# Mutating a minibinder against a NUDIX hydrolase

The target is a NUDIX hydrolase from Chloroflexota.

Target sequence: MQIQNRKSKIVNRKSNCPYAVRAVLVDGKHILFIHHNCHDPGLFDKWTFPGGRLDPDEIDPLTALHREMREELSVEIEVLSELGVFYSRSGLDYTIFVARPLGPLGPLKSDEIREVAWLTPAEVYEWHLREKLQFGFEMNVVLAYLKQMKQ

Starting binder: MEALIRLLRRLIRMARRLRAQTSSPRLKNMYDEAEAALIVALEEVEDRANGNDEDNGIYIYRAGDEGDQGSLEDLRERRRQ

Backbone model:
């Protein structure tokens, strides 16, 4: 599995804003994954990191990240680092951060999130092999996180 | 346990080296997958060496469960019981 850090392709957006932000939200060795309420057959039974698209007026990805954590998980976070940009199969750019929760998760946004799971890296790898992960790049993200921790 | 850690680190470096030496996309992918497996294994071994092996497994929190509280510590406590 290869980390895919492409040079940005120019996309018609505010030129330095990613399409979306997501968090590697950590507590000890566990990493939080969300399971979408399945309105889209392509997302059925798939898991990924919490986060979402920037609102139209957002120019700071960190503002979007904090807002998404509040909306989806009812939690405040401390952002610890940035892992960089990862691309969906269609080329959409996601900026991914490492963060930790500042308290327990509150109510989930139940119209969008069915459930969440705390996984160790070994469990992420197992789910990657079983194709349970939405984008396919989640294992690469976790590997980038583990590499960053060793520095 | 330290010998295993050293071996895993050596194997990771070897996978990276072999990946860099080939032009075959198939072999590059094989070495990438090997590296992923080795890094995960190293993390598990380091966790056990540090006494963190009781903190394994998946913890699930569902919308609407038990007042929507998602404290990982509470979930860990339930598993121990």
């Amino acid at each position: 599995m290869q980390i895919q850090n492409r040079k940005s392709k120019i996309v018609n957006r505010k030129s330095n804003c990613p399409y979306a932000v997501r968090a590697v939200l950590v507590d000890g060795k566990h990493i939080l994954f969300i399971h979408h309420n399945c309105h889209d057959p392509g997302l059925f039974d798939k898991w990924t990191f919490p986060g979402g698209r920037l609102d139209p007026d957002e120019i700071d990805p960190l503002t979007a990240l904090h807002r998404e954590m509040r909306e989806e998980l009812s939690v405040e976070i401390e952002v610890l680092s940035e892992l960089g940009v990862f691309y969906s199969r269609s080329g959409l750019d996601y900026t991914i951060f490492v963060a930790r929760p500042l308290g327990p998760l509150g109510p989930l946004k139940s119209d969008e999130i069915r459930e969440v799971a705390w996984l160790t890296p070994a469990e992420v790898y197992e789910w990657h092999l079983r194709e349970k992960l939405q984008f396919g790049f989640e294992m690469n993200v976790v590997l980038a996180y583990l590499k960053q921790m060793k520095q | 346990m330290e010998a295993l850690i050293r071996l895993l680190r050596r194997l990771i470096r070897m996978a990276r080296r072999l990946r860099a030496q080939t032009s075959s996309p198939r072999l590059k992918n094989m070495y990438d997958e090997a590296e992923a497996a080795l890094i995960v294994a190293l993390e598990e071994v380091e966790d056990r060496a540090n006494g963190n092996d009781e903190d394994n497994g998946i913890y699930i929190y569902r919308a609407g469960d038990e007042g929507d509280q998602g404290s990982l510590e509470d979930l860990r406590e339930r598993r121990r019981q």

Every structure and outcome here is a computed prediction, not a laboratory measurement.

## 1. Leu75

Q: Does predicted binding get worse or better with lysine in place of the binder's Leu75?

A: Much worse, most likely. Leu75, in the third helix, only grazes target Trp118, and the mutant cannot be placed reliably. That light contact hardly explains the loss; leucine may support the binder's own fold.

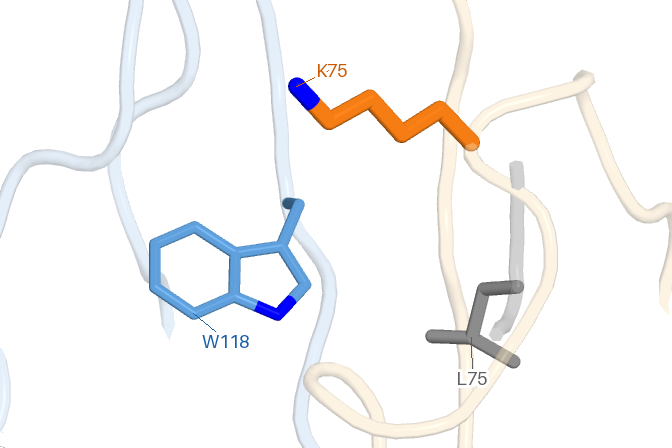
Lysine (orange) replaces Leu75 (gray) near target Trp118 (blue), with the mutant overlaid on the earlier pose. Only one of the repeated predictions is pictured each time, with dashes for its possible hydrogen bonds; the discussion ignores those that don't recur across predictions.

## 2. Ala36 and Asp68

Q: Up, down or flat: predicted binding with glutamate in place of Ala36 and proline in place of Asp68?

A: Down. Ala36, in the second helix, rests against target Leu143, while loop residue Asp68 brushes target Leu105, Gly106 and Pro107. The mutant's pose is uncertain. Either a charge beside leucine or a stiffened loop could be responsible.

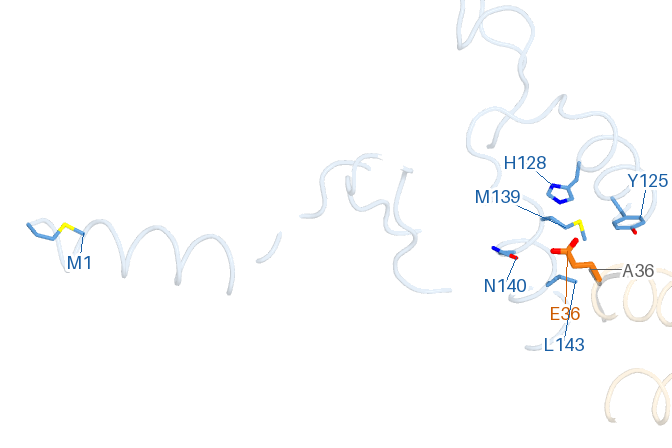
Glutamate replaces Ala36 near target Tyr125, His128, Met139, Asn140 and Leu143.

## 3. Gln69

Q: What does serine in place of Gln69 do to predicted affinity?

A: Raises it, making this the running best. Glutamine skims target Leu105; serine lightly touches both that residue and Pro104. Nearby, binder Ser71 gains a hydrogen bond to Leu105's backbone, so the smaller side chain may help this loop settle.

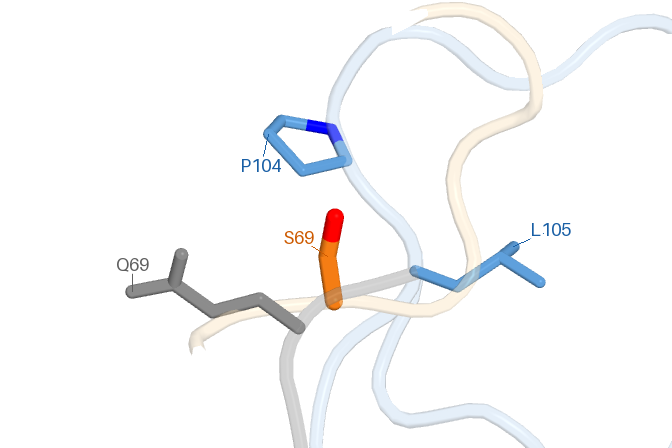
Serine replaces Gln69 beside target Pro104 and Leu105.

## 4. Arg16

Q: Is aspartate in place of Arg16 a predicted downgrade from the running best?

A: Yes, a downgrade. Arg16, in the first helix, has no lasting target contact. Aspartate forms a salt bridge with target Lys147, as does binder Glu35, and binder Glu33 gains a hydrogen bond to target His128. These favorable-looking contacts leave the decline unexplained.

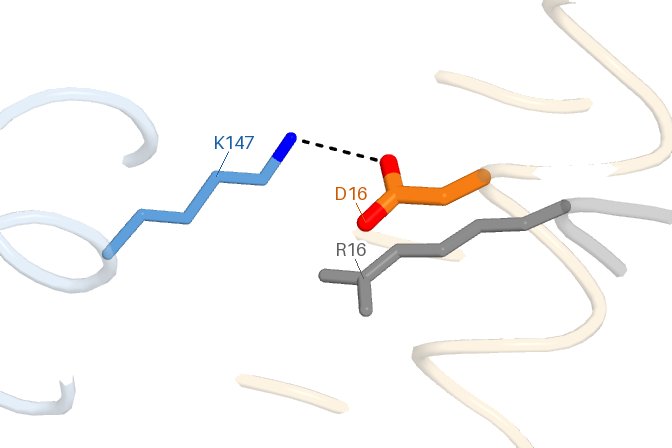
Aspartate replaces Arg16 near target Lys147.

## 5. Asp47

Q: How does asparagine in place of Asp47 change predicted affinity?

A: Probably leaves it unchanged, so the running best stands. Neutralizing this second-helix residue reduces its salt bridge with target Lys29 to a faint touch, while binder Glu33 gains a hydrogen bond to target His128. The bridge appears dispensable.

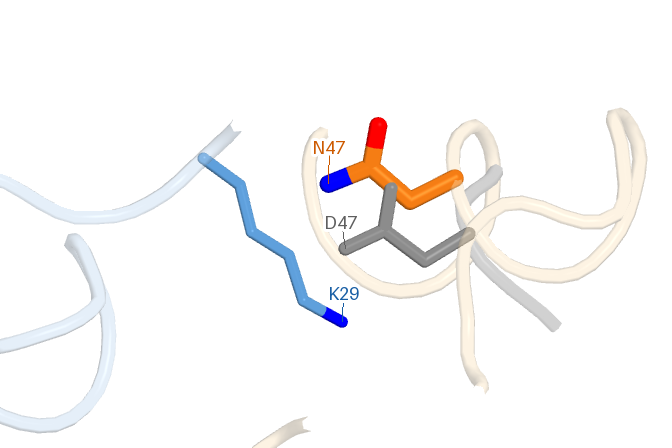
Asparagine replaces Asp47 near target Lys29.

## 6. Tyr59

Q: With histidine in place of Tyr59, is the binder predicted to be stronger or weaker?

A: Weaker. Tyr59, on the binder's strand, lies against target His30 and Trp118 and pairs backbones with the latter. Histidine keeps the Trp118 contacts but loses His30, suggesting that the larger ring spans both better. Hydrogen bonds from binder Gly57 to target His30 and binder Ser71 to target Leu105 also disappear.

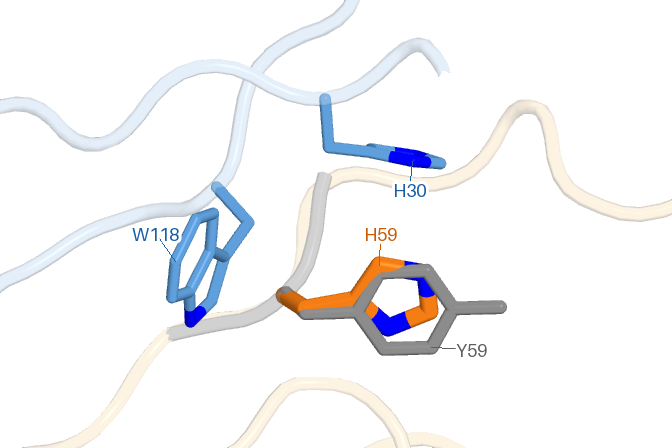
Histidine replaces Tyr59 beside target His30 and Trp118.

## 7. Leu72

Q: Does predicted binding get worse or better with glutamine in place of Leu72?

A: Far worse, most likely. Leu72, in the third helix, nestles against target Asp27, His30 and Trp118. The glutamine mutant has no dependable pose, perhaps because a polar amide is a poor cover for those rings.

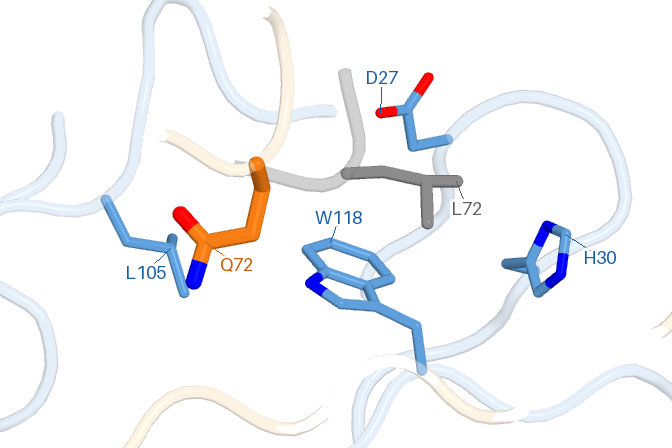
Glutamine replaces Leu72 near target Asp27, His30, Leu105 and Trp118.

## 8. Leu72

Q: Up, down or flat: predicted binding with asparagine in place of Leu72?

A: Sharply down. Asparagine is closer to leucine in shape, yet the pose is again uncertain. Two amides of different lengths fare alike, suggesting that the patch around target Trp118 needs a hydrophobic partner.

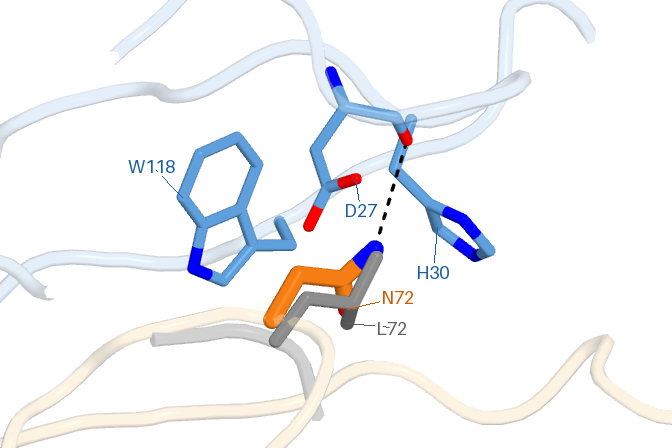
Asparagine replaces Leu72 near target Asp27, His30 and Trp118.

## 9. Asp55

Q: What does tryptophan in place of Asp55 do to predicted affinity?

A: Lowers it. This loop aspartate just reaches target Lys29, His30 and Thr120; tryptophan makes a backbone hydrogen bond to His30 without gaining steady ring packing. Binder Glu35 and Ile39 gain contacts around target Lys147, while binder Val40 leaves target Tyr125. These mixed changes give no clear cause.

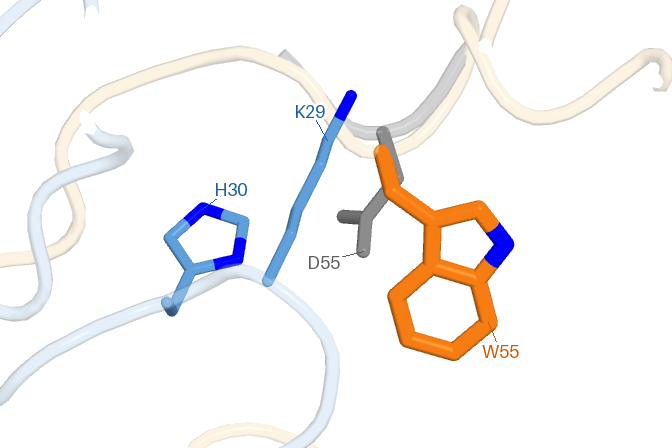
Tryptophan replaces Asp55 near target Lys29 and His30.

## 10. Glu43 and Ile60

Q: Is the mutant with aspartate in place of Glu43 and arginine in place of Ile60 a predicted downgrade?

A: No, an upgrade, and both mutations carry forward. In the second helix, Asp43 stays against target Leu146 but loses glutamate's salt bridge to target Lys150. On the strand, Arg60 keeps isoleucine's contact with target Glu115 and adds a salt bridge to it. That pairing plausibly helps, but neither mutation is tested alone.

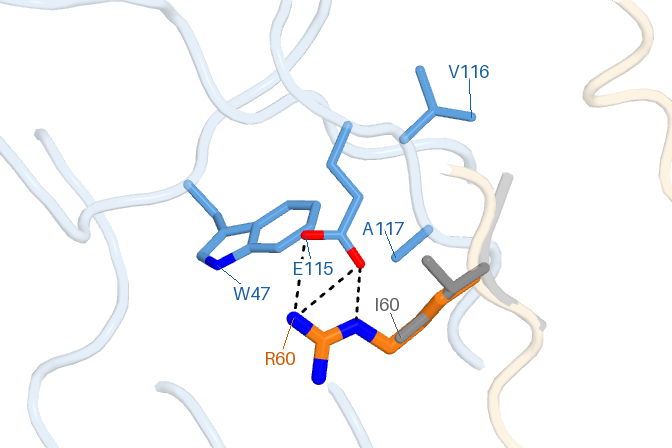
Arginine replaces Ile60 near target Trp47, Glu115, Val116 and Ala117.

## 11. Ala37

Q: How does threonine in place of Ala37 change predicted affinity?

A: Probably lowers it. In the second helix, alanine's nonpolar contact with target Tyr125 gives way to a hydrogen bond. Binder Glu33 loses its bond to target His128, and binder Arg16 comes near the like-charged target Lys147. The branched side chain may nudge the helix out of position.

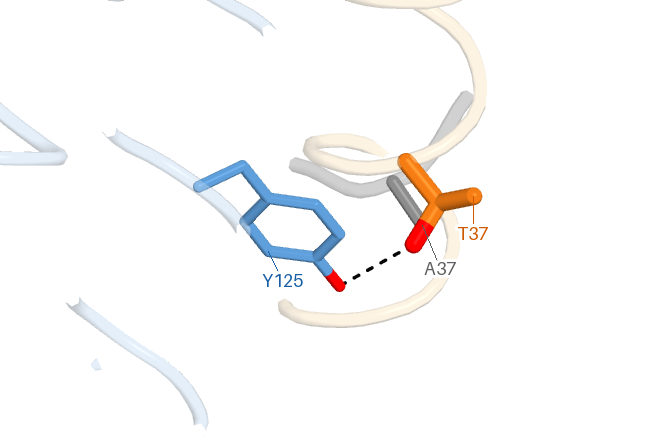
Threonine replaces Ala37 beside target Tyr125.

## 12. Asp47 and Gly57

Q: With glutamate in place of Asp47 and proline in place of Gly57, is the binder predicted to be stronger or weaker?

A: Much weaker. Asp47 only brushes target Lys29 in the running best, whereas glutamate forms a salt bridge. However, proline loses Gly57's backbone hydrogen bond to target His30, and binder Ile58 loses its own to target Glu123. Rigid proline, which lacks a backbone NH, is the likelier cause, though it is not isolated.

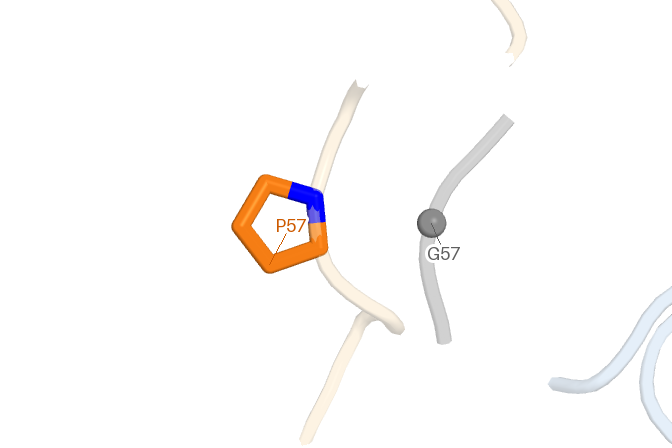
Proline replaces Gly57, with the old binder overlaid on the new pose and no target residue close enough to draw.

## 13. Ser71

Q: Does predicted binding get worse or better with leucine in place of Ser71?

A: Far worse, most likely. Serine hydrogen-bonds to the backbone of target Leu105; leucine has no hydroxyl and finds no stable contact. Binder Gly70 also loses its bond to target Trp118. Binder Tyr61 and Arg76 make new contacts, suggesting a rearrangement that fails to compensate.

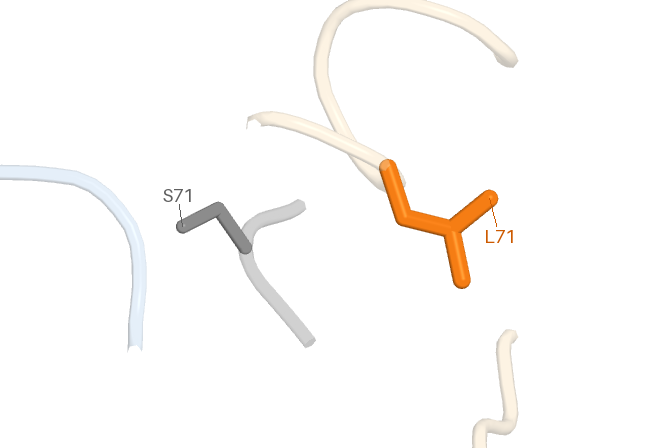
Leucine replaces Ser71, with the old binder overlaid on the new pose and no target residue close enough to draw.

## 14. Ala36

Q: Up, down or flat: predicted binding with phenylalanine in place of Ala36?

A: Up, giving a new running best. Alanine reaches target Tyr125 and Leu143; phenylalanine also meets Pro121, Val124, Met139, Val142 and Leu146. The ring appears to fill a hydrophobic pocket between target helices, which would also suit the earlier glutamate poorly. Binder Asp32 gains a hydrogen bond to target Asn140, although binder Ile39, Val40 and Asp43 lose some packing.

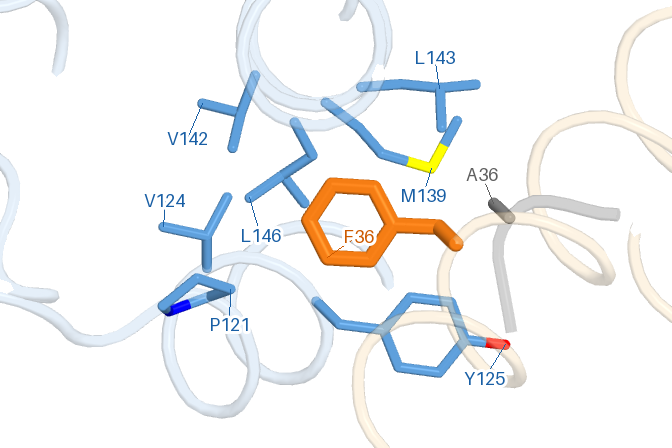
Phenylalanine replaces Ala36 among target Pro121, Val124, Tyr125, Met139, Val142, Leu143 and Leu146.

## 15. Tyr61

Q: What does tryptophan in place of Tyr61 do to predicted affinity?

A: Nothing meaningful, and tyrosine stays. Both rings sit against target Leu108 and Val116, and both residues pair with Val116's backbone. Tryptophan also reaches target Gly106, but this strand position seems well served by either aromatic.

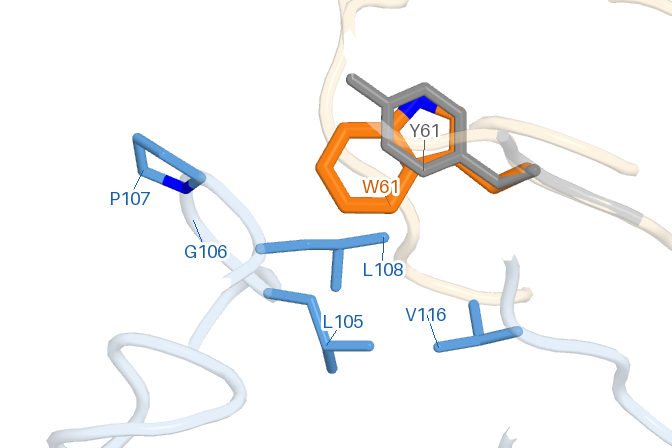
Tryptophan replaces Tyr61 near target Leu105, Gly106, Pro107, Leu108 and Val116.

## 16. Arg16 and Asn56

Q: Is the mutant with aspartate in place of both Arg16 and Asn56 a predicted downgrade?

A: No, an upgrade, and both mutations are kept. Arg16 now lies against the like-charged target Lys147, and aspartate turns that repulsion into a salt bridge. Loop position 56 merely shifts a light touch from target Thr120 to His30. Asp16 alone was unfavorable when there was no repulsion to relieve, so the changed setting may matter, but Asp56 could also contribute.

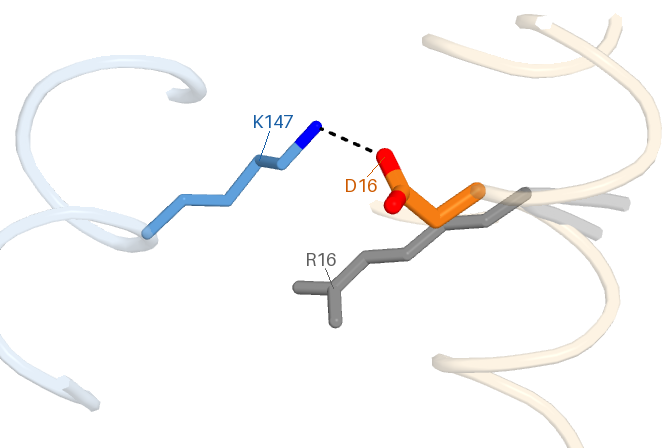
Aspartate replaces Arg16 near target Lys147.

## 17. Arg62

Q: How does glutamine in place of Arg62 change predicted affinity?

A: Probably leaves it unchanged, so arginine stays. Glutamine still lies against target Glu115 but loses the salt bridge. Neighboring binder Arg60 already pairs with that glutamate, which may make a second bridge redundant.

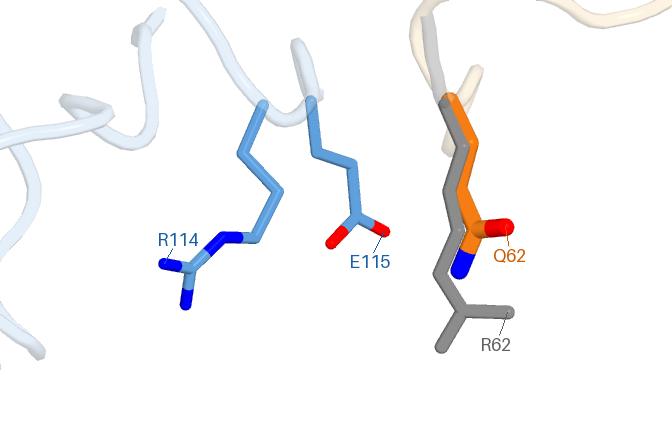
Glutamine replaces Arg62 near target Arg114 and Glu115.

## What this target wants

The best design comes from mutant 16 and carries Asp16, Phe36, Asp43, Asp56, Arg60 and Ser69. It is predicted to bind far better than the start, with a confidently modelled interface.

Final binder: MEALIRLLRRLIRMADRLRAQTSSPRLKNMYDEAEFALIVALDEVEDRANGNDEDDGIYRYRAGDEGDSGSLEDLRERRRQ

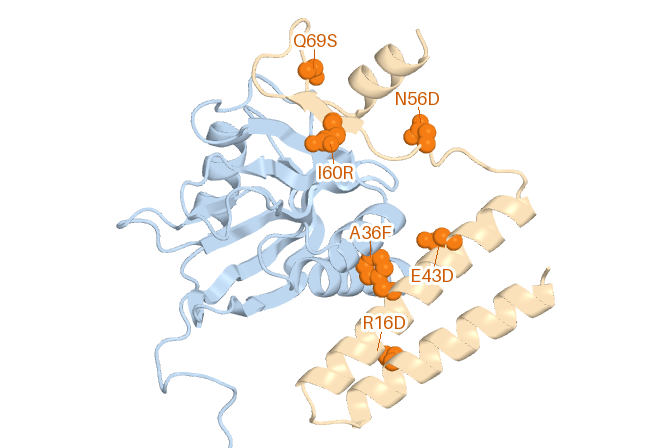
The final complex shows the target in pale blue, the binder in pale orange and the mutated side chains as orange spheres.

On the target's helices, the predictions favor a large hydrophobic ring at binder position 36, with alanine over threonine at 37. Along the target's edge strand, they favor backbone pairing through binder positions 59, 61 and 63, with tyrosine at 59 and an aromatic at 61. Binder Leu72 covers target Trp118, and Ser71 supplies a hydroxyl to the backbone of target Leu105, apparently helped by a small residue at 69.

Charge preferences are less certain. Arginine at 60 facing target Glu115 and aspartate at 16 facing target Lys147 each improve the prediction only alongside another mutation, while the salt bridges at 47 and 62 appear optional.

The predictions argue against polar replacements for binder Leu72 or Leu75, leucine at 71, tryptophan at 55 and, more tentatively, proline at 57 or an acid at 36.